Researcher: The target is the thiamine pyrophosphate enzyme N-terminal TPP-binding domain-containing protein from Pseudomonadota. Its sequence, numbered sequentially as shown: MSNLHYTIIEQIHNAGITHIISVPDGYLAPMIKKIENDDSLHLTHAAREEEALAIASGLAMAGKKPMVLMQNSGFLNSIGCFATLCQNYRTPFVLLIANRGNLYDKNNYDIPKIRYMDGLVRSMNLLSYSCHQYRDEDNLVRLAQNVAETAGEPTLLMLDYPPEQSAC
The starting nanobody, also numbered sequentially rather than by an antibody scheme: QVQLQESGGGSVQAGGSLRLSCVASGSTGIVVNMDWYRQAPGKQRELVAGITNRGETVYGDFVKGRFTISRDNAKNTVYLQMDSLKPEDTAVYYCAALVLEPSGEIPLYWGHGTQVTVSS

Computed backbone of the complex, before any changes:
Amino acid sequence: MSNLHYTIIEQIHNAGITHIISVPDGYLAPMIKKIENDDSLHLTHAAREEEALAIASGLAMAGKKPMVLMQNSGFLNSIGCFATLCQNYRTPFVLLIANRGNLYDKNNYDIPKIRYMDGLVRSMNLLSYSCHQYRDEDNLVRLAQNVAETAGEPTLLMLDYPPEQSAC
Amino acid sequence: QVQLQESGGGSVQAGGSLRLSCVASGSTGIVVNMDWYRQAPGKQRELVAGITNRGETVYGDFVKGRFTISRDNAKNTVYLQMDSLKPEDTAVYYCAALVLEPSGEIPLYWGHGTQVTVSS
């Protein structure tokens, strides 16, 4: 089992994150349910990825530490908004992306959505946190938040499912 | 290209102290995080302590308040003060640095390691 998937609530708290904005996604549903059950977290459901990015950007400008949950296809659809609201206005937050291509079996990393994300990350110089060098106790969300605050833009934290050796 | 140089390792009797240092040089980016890992023979590498460029720290469970990590951002240097050392702390200690490059890449660099030996 991916340790990040089971430790996400602890990692959210360790990062100082208090606001979660989710776009509905069946892949993230168990994680969203855990967030719903934590009374100390403010969960907002956005209908569209652009709205989630706008809400998170506003919270970051107000000095809060938001985290956005969405699927990689949703991120691909919101690139223009990301460039404008997040990169241009320099709003730091963690963007947790369900990196979907095939949920559970063979050679799922070869699916085109995953390959498009890899290419996009490189071509747009997106801050992508792929760090299976760190153990779960390294607080991957906390490190992604610190990268975002240092760079002045969101850090993409990619969640692969099922986990390979790198549970990031 | 970033190079990490560890120093301060050595031999000490149980109950003693050592202070490890690691200097990150050659950076074209921002050293966002500096960590200490250790690896004993036949064991997996494990996190000892980490510190961000903002001063936030984490410690491995086995530390139990015996070690303190600190950082001098101006010198890109991280320190690990190790007190109340035990024979089970014997390992090679590695420095690691997470760097935010101007390209947007976030590579992790490793040092060569320094031996810490704690005798009974």

Modeller: The structures are computed, and every effect reported here rests on a structure prediction model's interface score, not on a measurement.

Researcher: The first mutation is L100→F, in CDR3. What does it do?

Modeller: It is computed to be unfavorable, so the starting design remains the current lead. The binder's L100 rests against the target's A151. With F100 the model no longer settles on a reliable placement, so no new contacts can be read. The aromatic ring may be too bulky beside so small a residue.

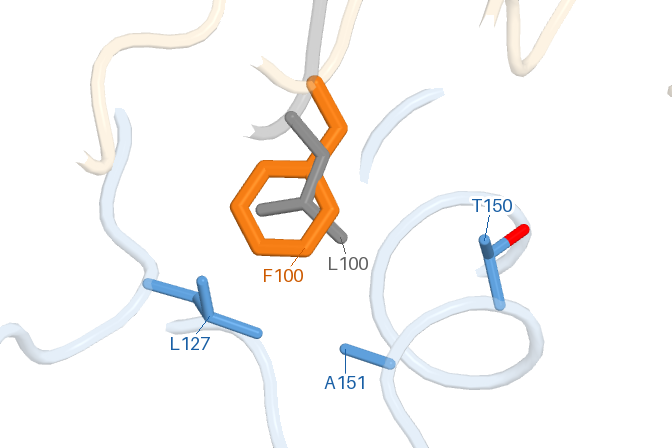
L100→F near target residues L127, T150 and A151, with the old side chain in gray, the new one in orange and the target in blue. In every panel, a dashed line is a polar contact in that particular model; the text goes by what most predictions agree on, which may be fewer bonds.

Researcher: Next is D35→V, in CDR1. Does the acid matter there?

Modeller: The predicted effect is negative, and the lead is unchanged. D35 only grazes the target's Y134, and the V35 design has no dependable pose. The mutation removes a negative charge, which may matter, but so slight a contact doesn't explain the result by itself.

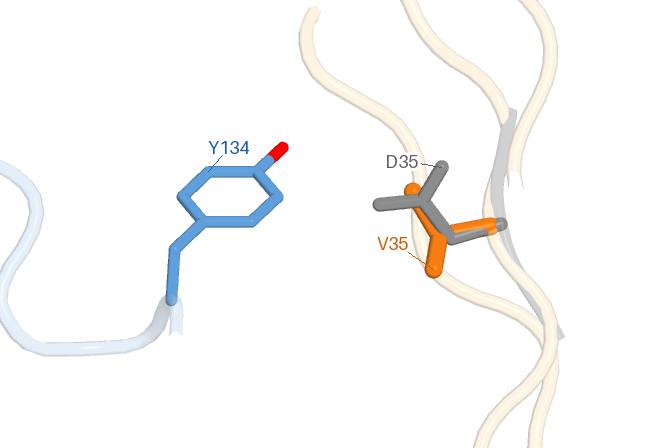
D35→V near target residue Y134, with the variant laid onto the earlier design's pose.

Researcher: And N33→P, also in CDR1?

Modeller: This one is computed to be unfavorable, and the current lead stays. N33 sits against L143 on a target helix. Proline replaces its polar amide side chain with a rigid nonpolar ring, a plausible reason for the loss. The predicted placement of this design is too uncertain to show what P33 would touch.

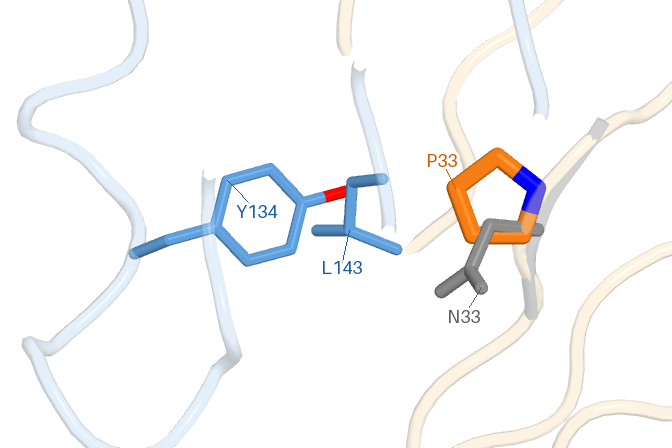
N33→P near target residues Y134 and L143, with the variant laid onto the earlier design's pose.

Researcher: What happens with L98→K in CDR3?

Modeller: The predicted effect is strongly negative, so the design is not carried forward. L98 lies against the ring of the target's Y134, with L143 and V147 in the same neighborhood. Lysine brings a positive charge to this largely greasy area, which probably suits it poorly. The interface is no longer confidently modelled.

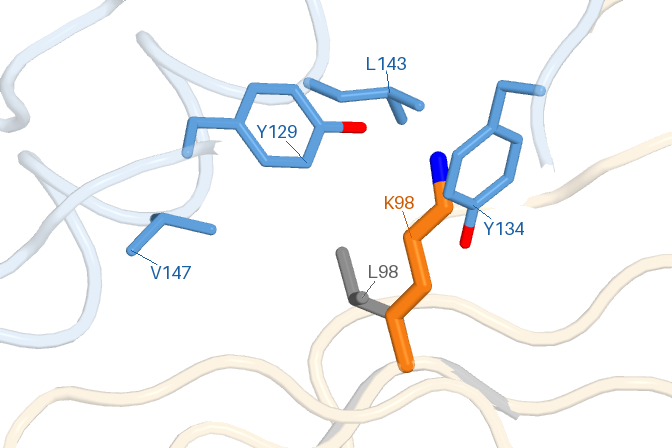
L98→K near target residues Y129, Y134, L143 and V147, with the variant laid onto the earlier design's pose.

Researcher: Back to CDR1, with D35→G. How does that compare with the current lead?

Modeller: It is computed to be unfavorable, and the lead holds. The light touch on Y134 is again the only contact at stake, and G35 leaves no trustworthy pose. Glycine and valine differ in size, but both lack aspartate's charge, so that shared loss is a reasonable, unproven explanation.

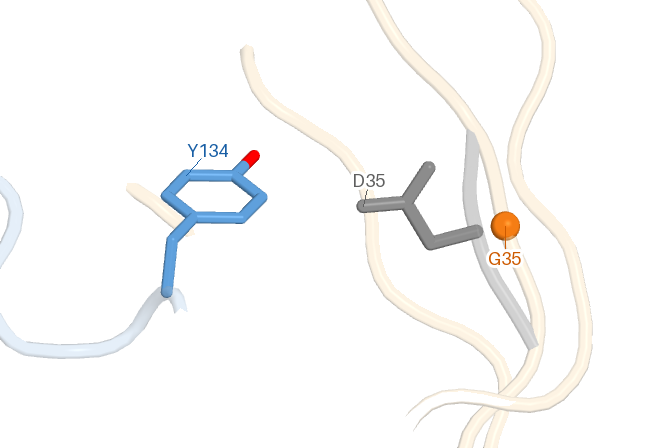
D35→G near target residue Y134, with the variant laid onto the earlier design's pose.

Researcher: L100→Y puts a different aromatic beside A151. What is its effect?

Modeller: Strongly negative, according to the prediction; the current lead is kept. Leucine's contact with A151 is replaced by an interface the model cannot place reliably. Like phenylalanine, tyrosine is bulkier than leucine, and it also adds a polar hydroxyl. Size may be the common problem.

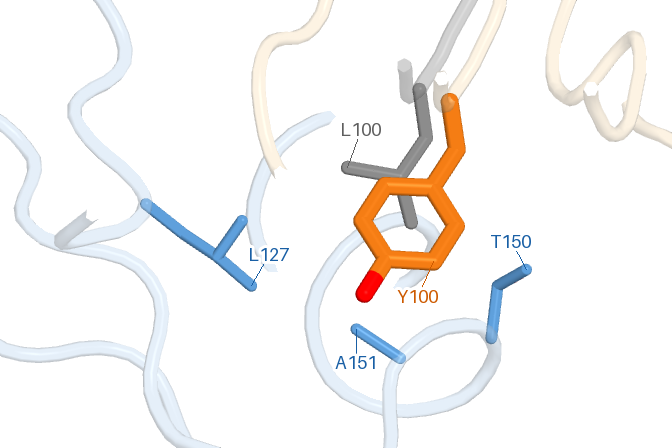
L100→Y near target residues L127, T150 and A151, with the variant laid onto the earlier design's pose.

Researcher: Consider I30→S, in CDR1.

Modeller: This mutation is computed to be strongly unfavorable, leaving the lead as it was. I30 rests on the target's T150. Serine is smaller and polar, so it probably gives up much of that nonpolar contact. No confident arrangement remains from which to read S30's own contacts.

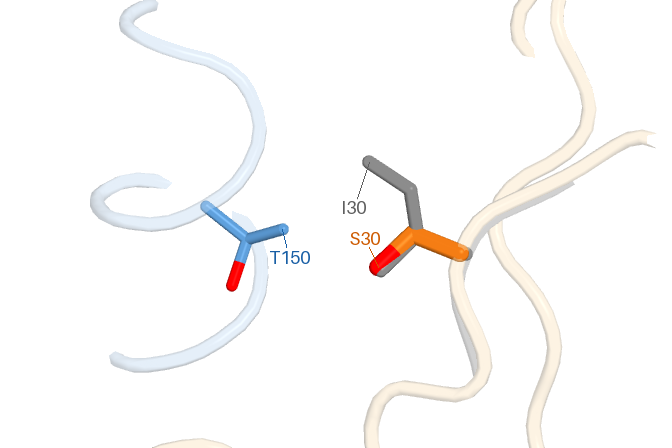
I30→S near target residue T150, with the variant laid onto the earlier design's pose.

Researcher: R54→A removes a charge from CDR2. What does the target lose?

Modeller: A charge partner, and the predicted effect is strongly negative. In the lead, which stays in place, the binder's positive R54 forms a salt bridge with the target's negative E149. Alanine cannot do that, which likely accounts for at least part of the drop. The modelled pose also becomes unreliable.

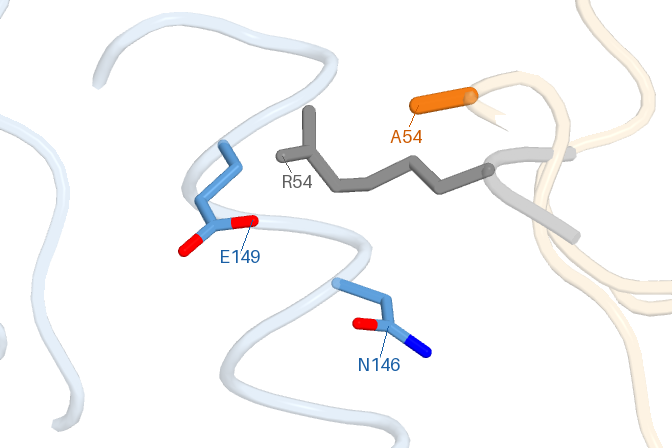
R54→A near target residues N146 and E149.

Researcher: E56→W, in the same loop, trades an acid for a large aromatic. The outcome?

Modeller: Computed to be unfavorable, so E56 stays. It makes a salt bridge with the target's R142, and tryptophan has no negative charge with which to replace it. That loss is a likely contributor, although the uncertain pose hides whatever W56 might touch instead.

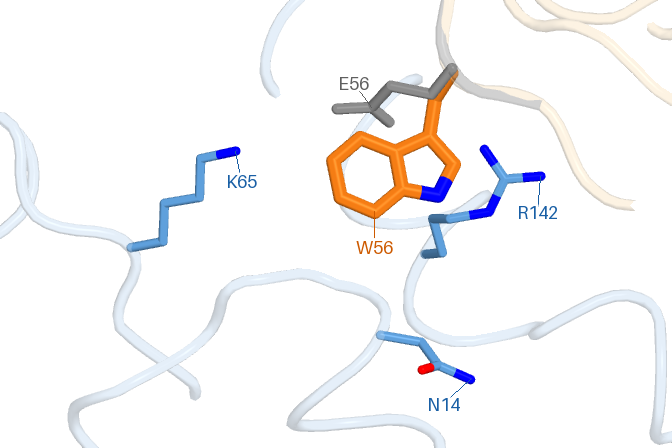
E56→W near target residues N14, K65 and R142, with the variant laid onto the earlier design's pose.

Researcher: V58→E adds an acid at the end of CDR2. Does R142 welcome it?

Modeller: Not in the model: the predicted effect is negative, and the lead is retained. V58 makes only faint contact with the target's N139 and R142. Glutamate could in principle pair with R142, but no reliable pose shows it doing so. The contacts don't explain this result.

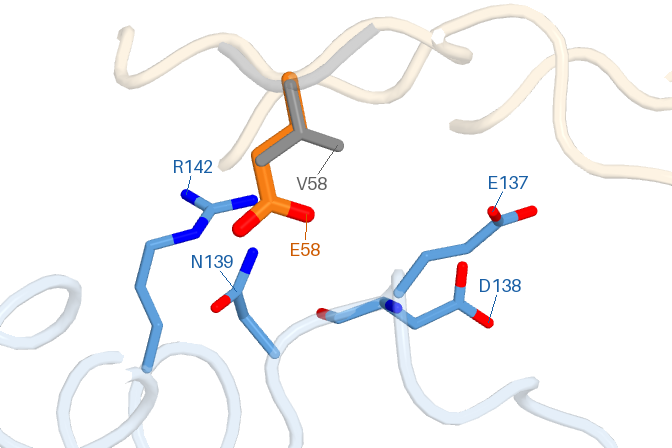
V58→E near target residues E137, D138, N139 and R142, with the variant laid onto the earlier design's pose.

Researcher: N33→T keeps a polar side chain in CDR1. Is that enough?

Modeller: It is computed to be unfavorable, and the lead doesn't change. N33's contact with L143 gives way to a pose too uncertain to interpret. Threonine is polar but, like proline, lacks asparagine's amide, so the amide itself may be what counts.

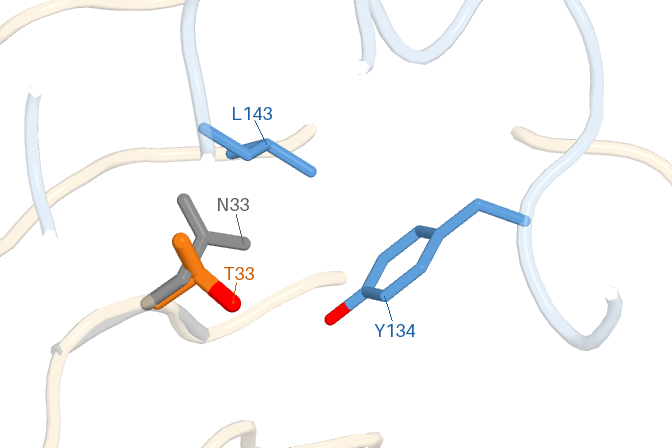
N33→T near target residues Y134 and L143, with the variant laid onto the earlier design's pose.

Researcher: Now V58→I, one carbon larger than the original.

Modeller: The predicted effect is strongly positive, and this design becomes the current lead. V58's faint touch on N139 and R142 turns into fuller contact between I58 and the target's N14 and R142. The extra nonpolar bulk probably helps fill the space. Elsewhere, E56 gains a salt bridge with K65 and I106 reaches Y129, while L98 leaves Y134.

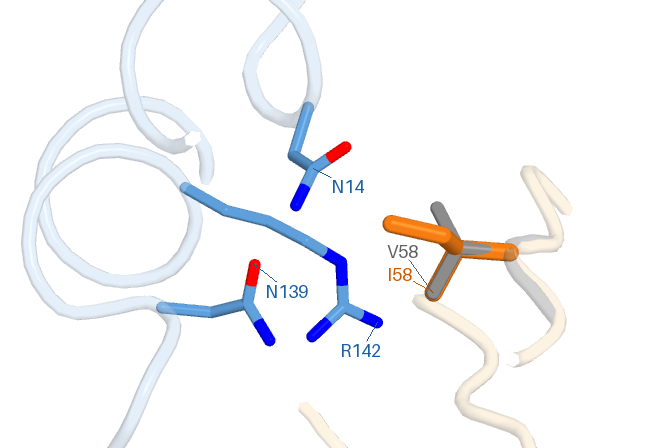
V58→I near target residues N14, N139 and R142, with the old binder laid onto the new pose.

Researcher: On that lead, G104→Y gives a bare CDR3 position a large side chain. What follows?

Modeller: It is computed to be favorable and is carried forward with I58. G104 hardly meets the target's L127, whereas Y104 lies against both N125 and L127. The aromatic ring likely supplies useful contact surface. There is a cost: V32's backbone hydrogen bond to N146 disappears, as do N33's contacts with L143 and N146.

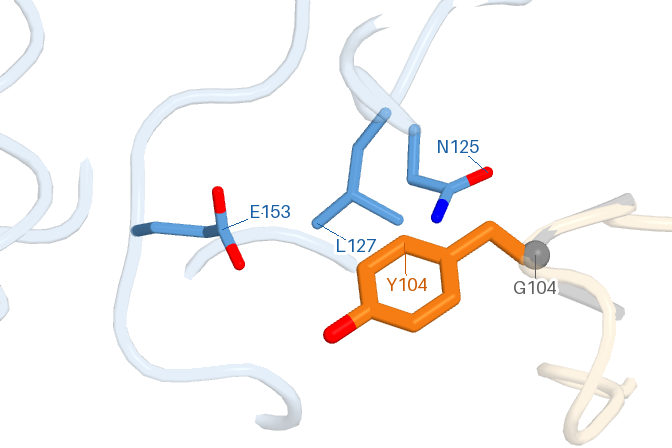
G104→Y near target residues N125, L127 and E153.

Researcher: L98→A revisits CDR3 with a smaller side chain.

Modeller: The predicted effect is positive, so A98 joins I58 and Y104 in the current lead. L98 now touches Y129, L143 and V147; A98 keeps only L143. Yet V32 and N33 recover the contacts lost in the previous step. Alanine's small size may let the binder resettle, even though I30 loses its contact with T150 and L100 its contact with A151.

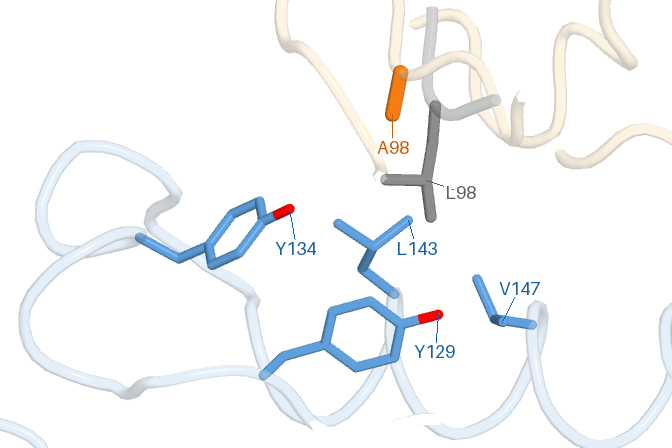
L98→A near target residues Y129, Y134, L143 and V147.

Researcher: What about I106→V, a slight trim in CDR3?

Modeller: The predicted effect is neutral, and I106 stays in the lead. Isoleucine touches Y129, Y134, L143 and V147, and its backbone hydrogen-bonds to Y134. V106 keeps that bond and all the side-chain contacts except the one with Y134. The two side chains are similar in size and greasiness, which fits the small change.

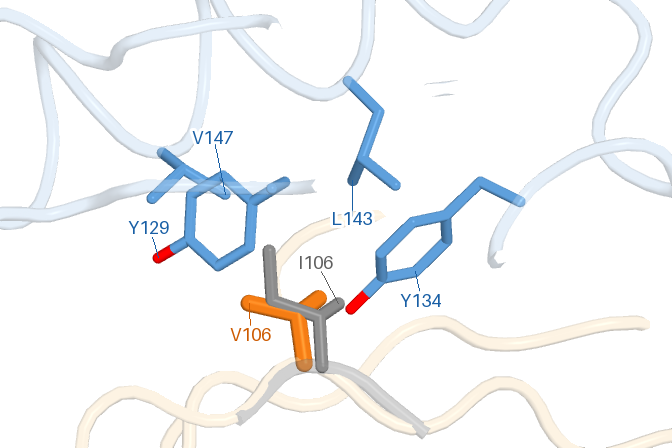
I106→V near target residues Y129, Y134, L143 and V147.

Researcher: I30→S returns, this time on the new lead. Does the changed background alter the answer?

Modeller: No, it is again computed to be strongly unfavorable, and the lead stands. I30 now makes only marginal contact with T150, so lost contact alone hardly accounts for the size of the effect. Serine's pose is not dependable here either.

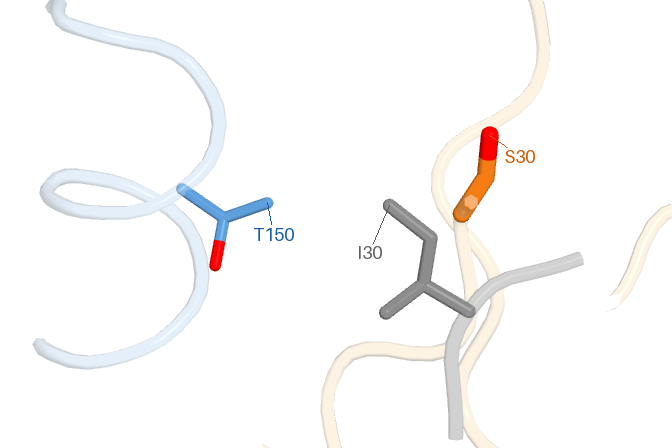
I30→S on the newer lead, near target residue T150.

Researcher: The last mutation is V32→F, in CDR1.

Modeller: The predicted effect is strongly negative, and the lead is kept. V32's backbone hydrogen-bonds to N146 on the target helix. Phenylalanine still has a backbone, so its greater bulk may be what disturbs the fit. The model offers no confident pose to confirm that.

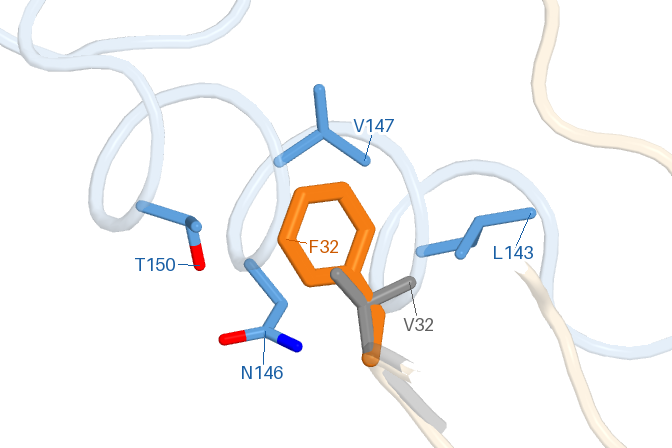
V32→F near target residues L143, N146, V147 and T150, with the variant laid onto the earlier design's pose.

Researcher: Which design finishes ahead, and how does it compare with the start?

Modeller: The one carrying V58→I + G104→Y + L98→A. It is computed to be strongly favorable relative to the start, with a confidently predicted interface. Whether it really binds is unknown.
Final design: QVQLQESGGGSVQAGGSLRLSCVASGSTGIVVNMDWYRQAPGKQRELVAGITNRGETIYGDFVKGRFTISRDNAKNTVYLQMDSLKPEDTAVYYCAAAVLEPSYEIPLYWGHGTQVTVSS

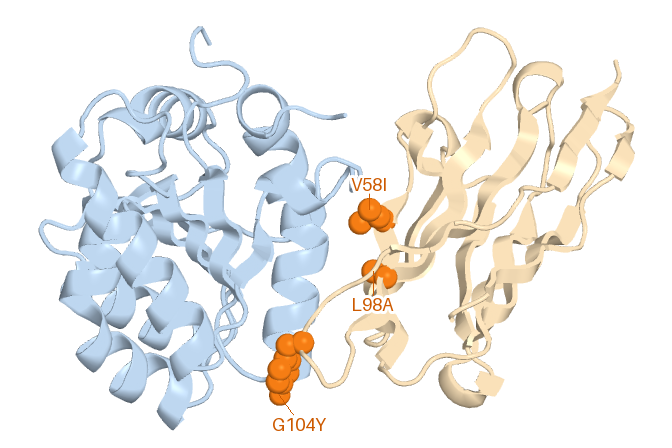
The whole final complex, with the target in pale blue, the binder in pale orange and the side chains changed from the start, I58, Y104 and A98, as orange spheres.

Researcher: What, then, does this target want from a binder?

Modeller: The predictions favor matching charges at the rim of the site. R54 pairs with the target's E149 and E56 with K65; removing either binder charge is unfavorable in the starting design. D35 forms a salt bridge with R142 in the final model, and neither V nor G replaces it well.

At the target's helix, N33 meets L143 and N146, and neither P nor T substitutes for it. V32 is best left compact, since F is unfavorable. I30 should stay greasy rather than become S, though its contacts don't fully say why.

In CDR3, I106 covers Y129, Y134, L143 and V147, and V does about as well. Position 98 accepts a small nonpolar A in the later lead but not a charged K in the starting design; those backgrounds differ, so the comparison is cautious. L100 is preferred over the bulkier F and Y, while Y104 adds contact at L127.

At position 58, the nonpolar I is favored over V, and the acidic E is not. Overall, the predictions favor keeping the charge pairs, filling gaps with nonpolar or aromatic surface where there is room, and avoiding both charge in the greasy patch and bulk where the fit is already close.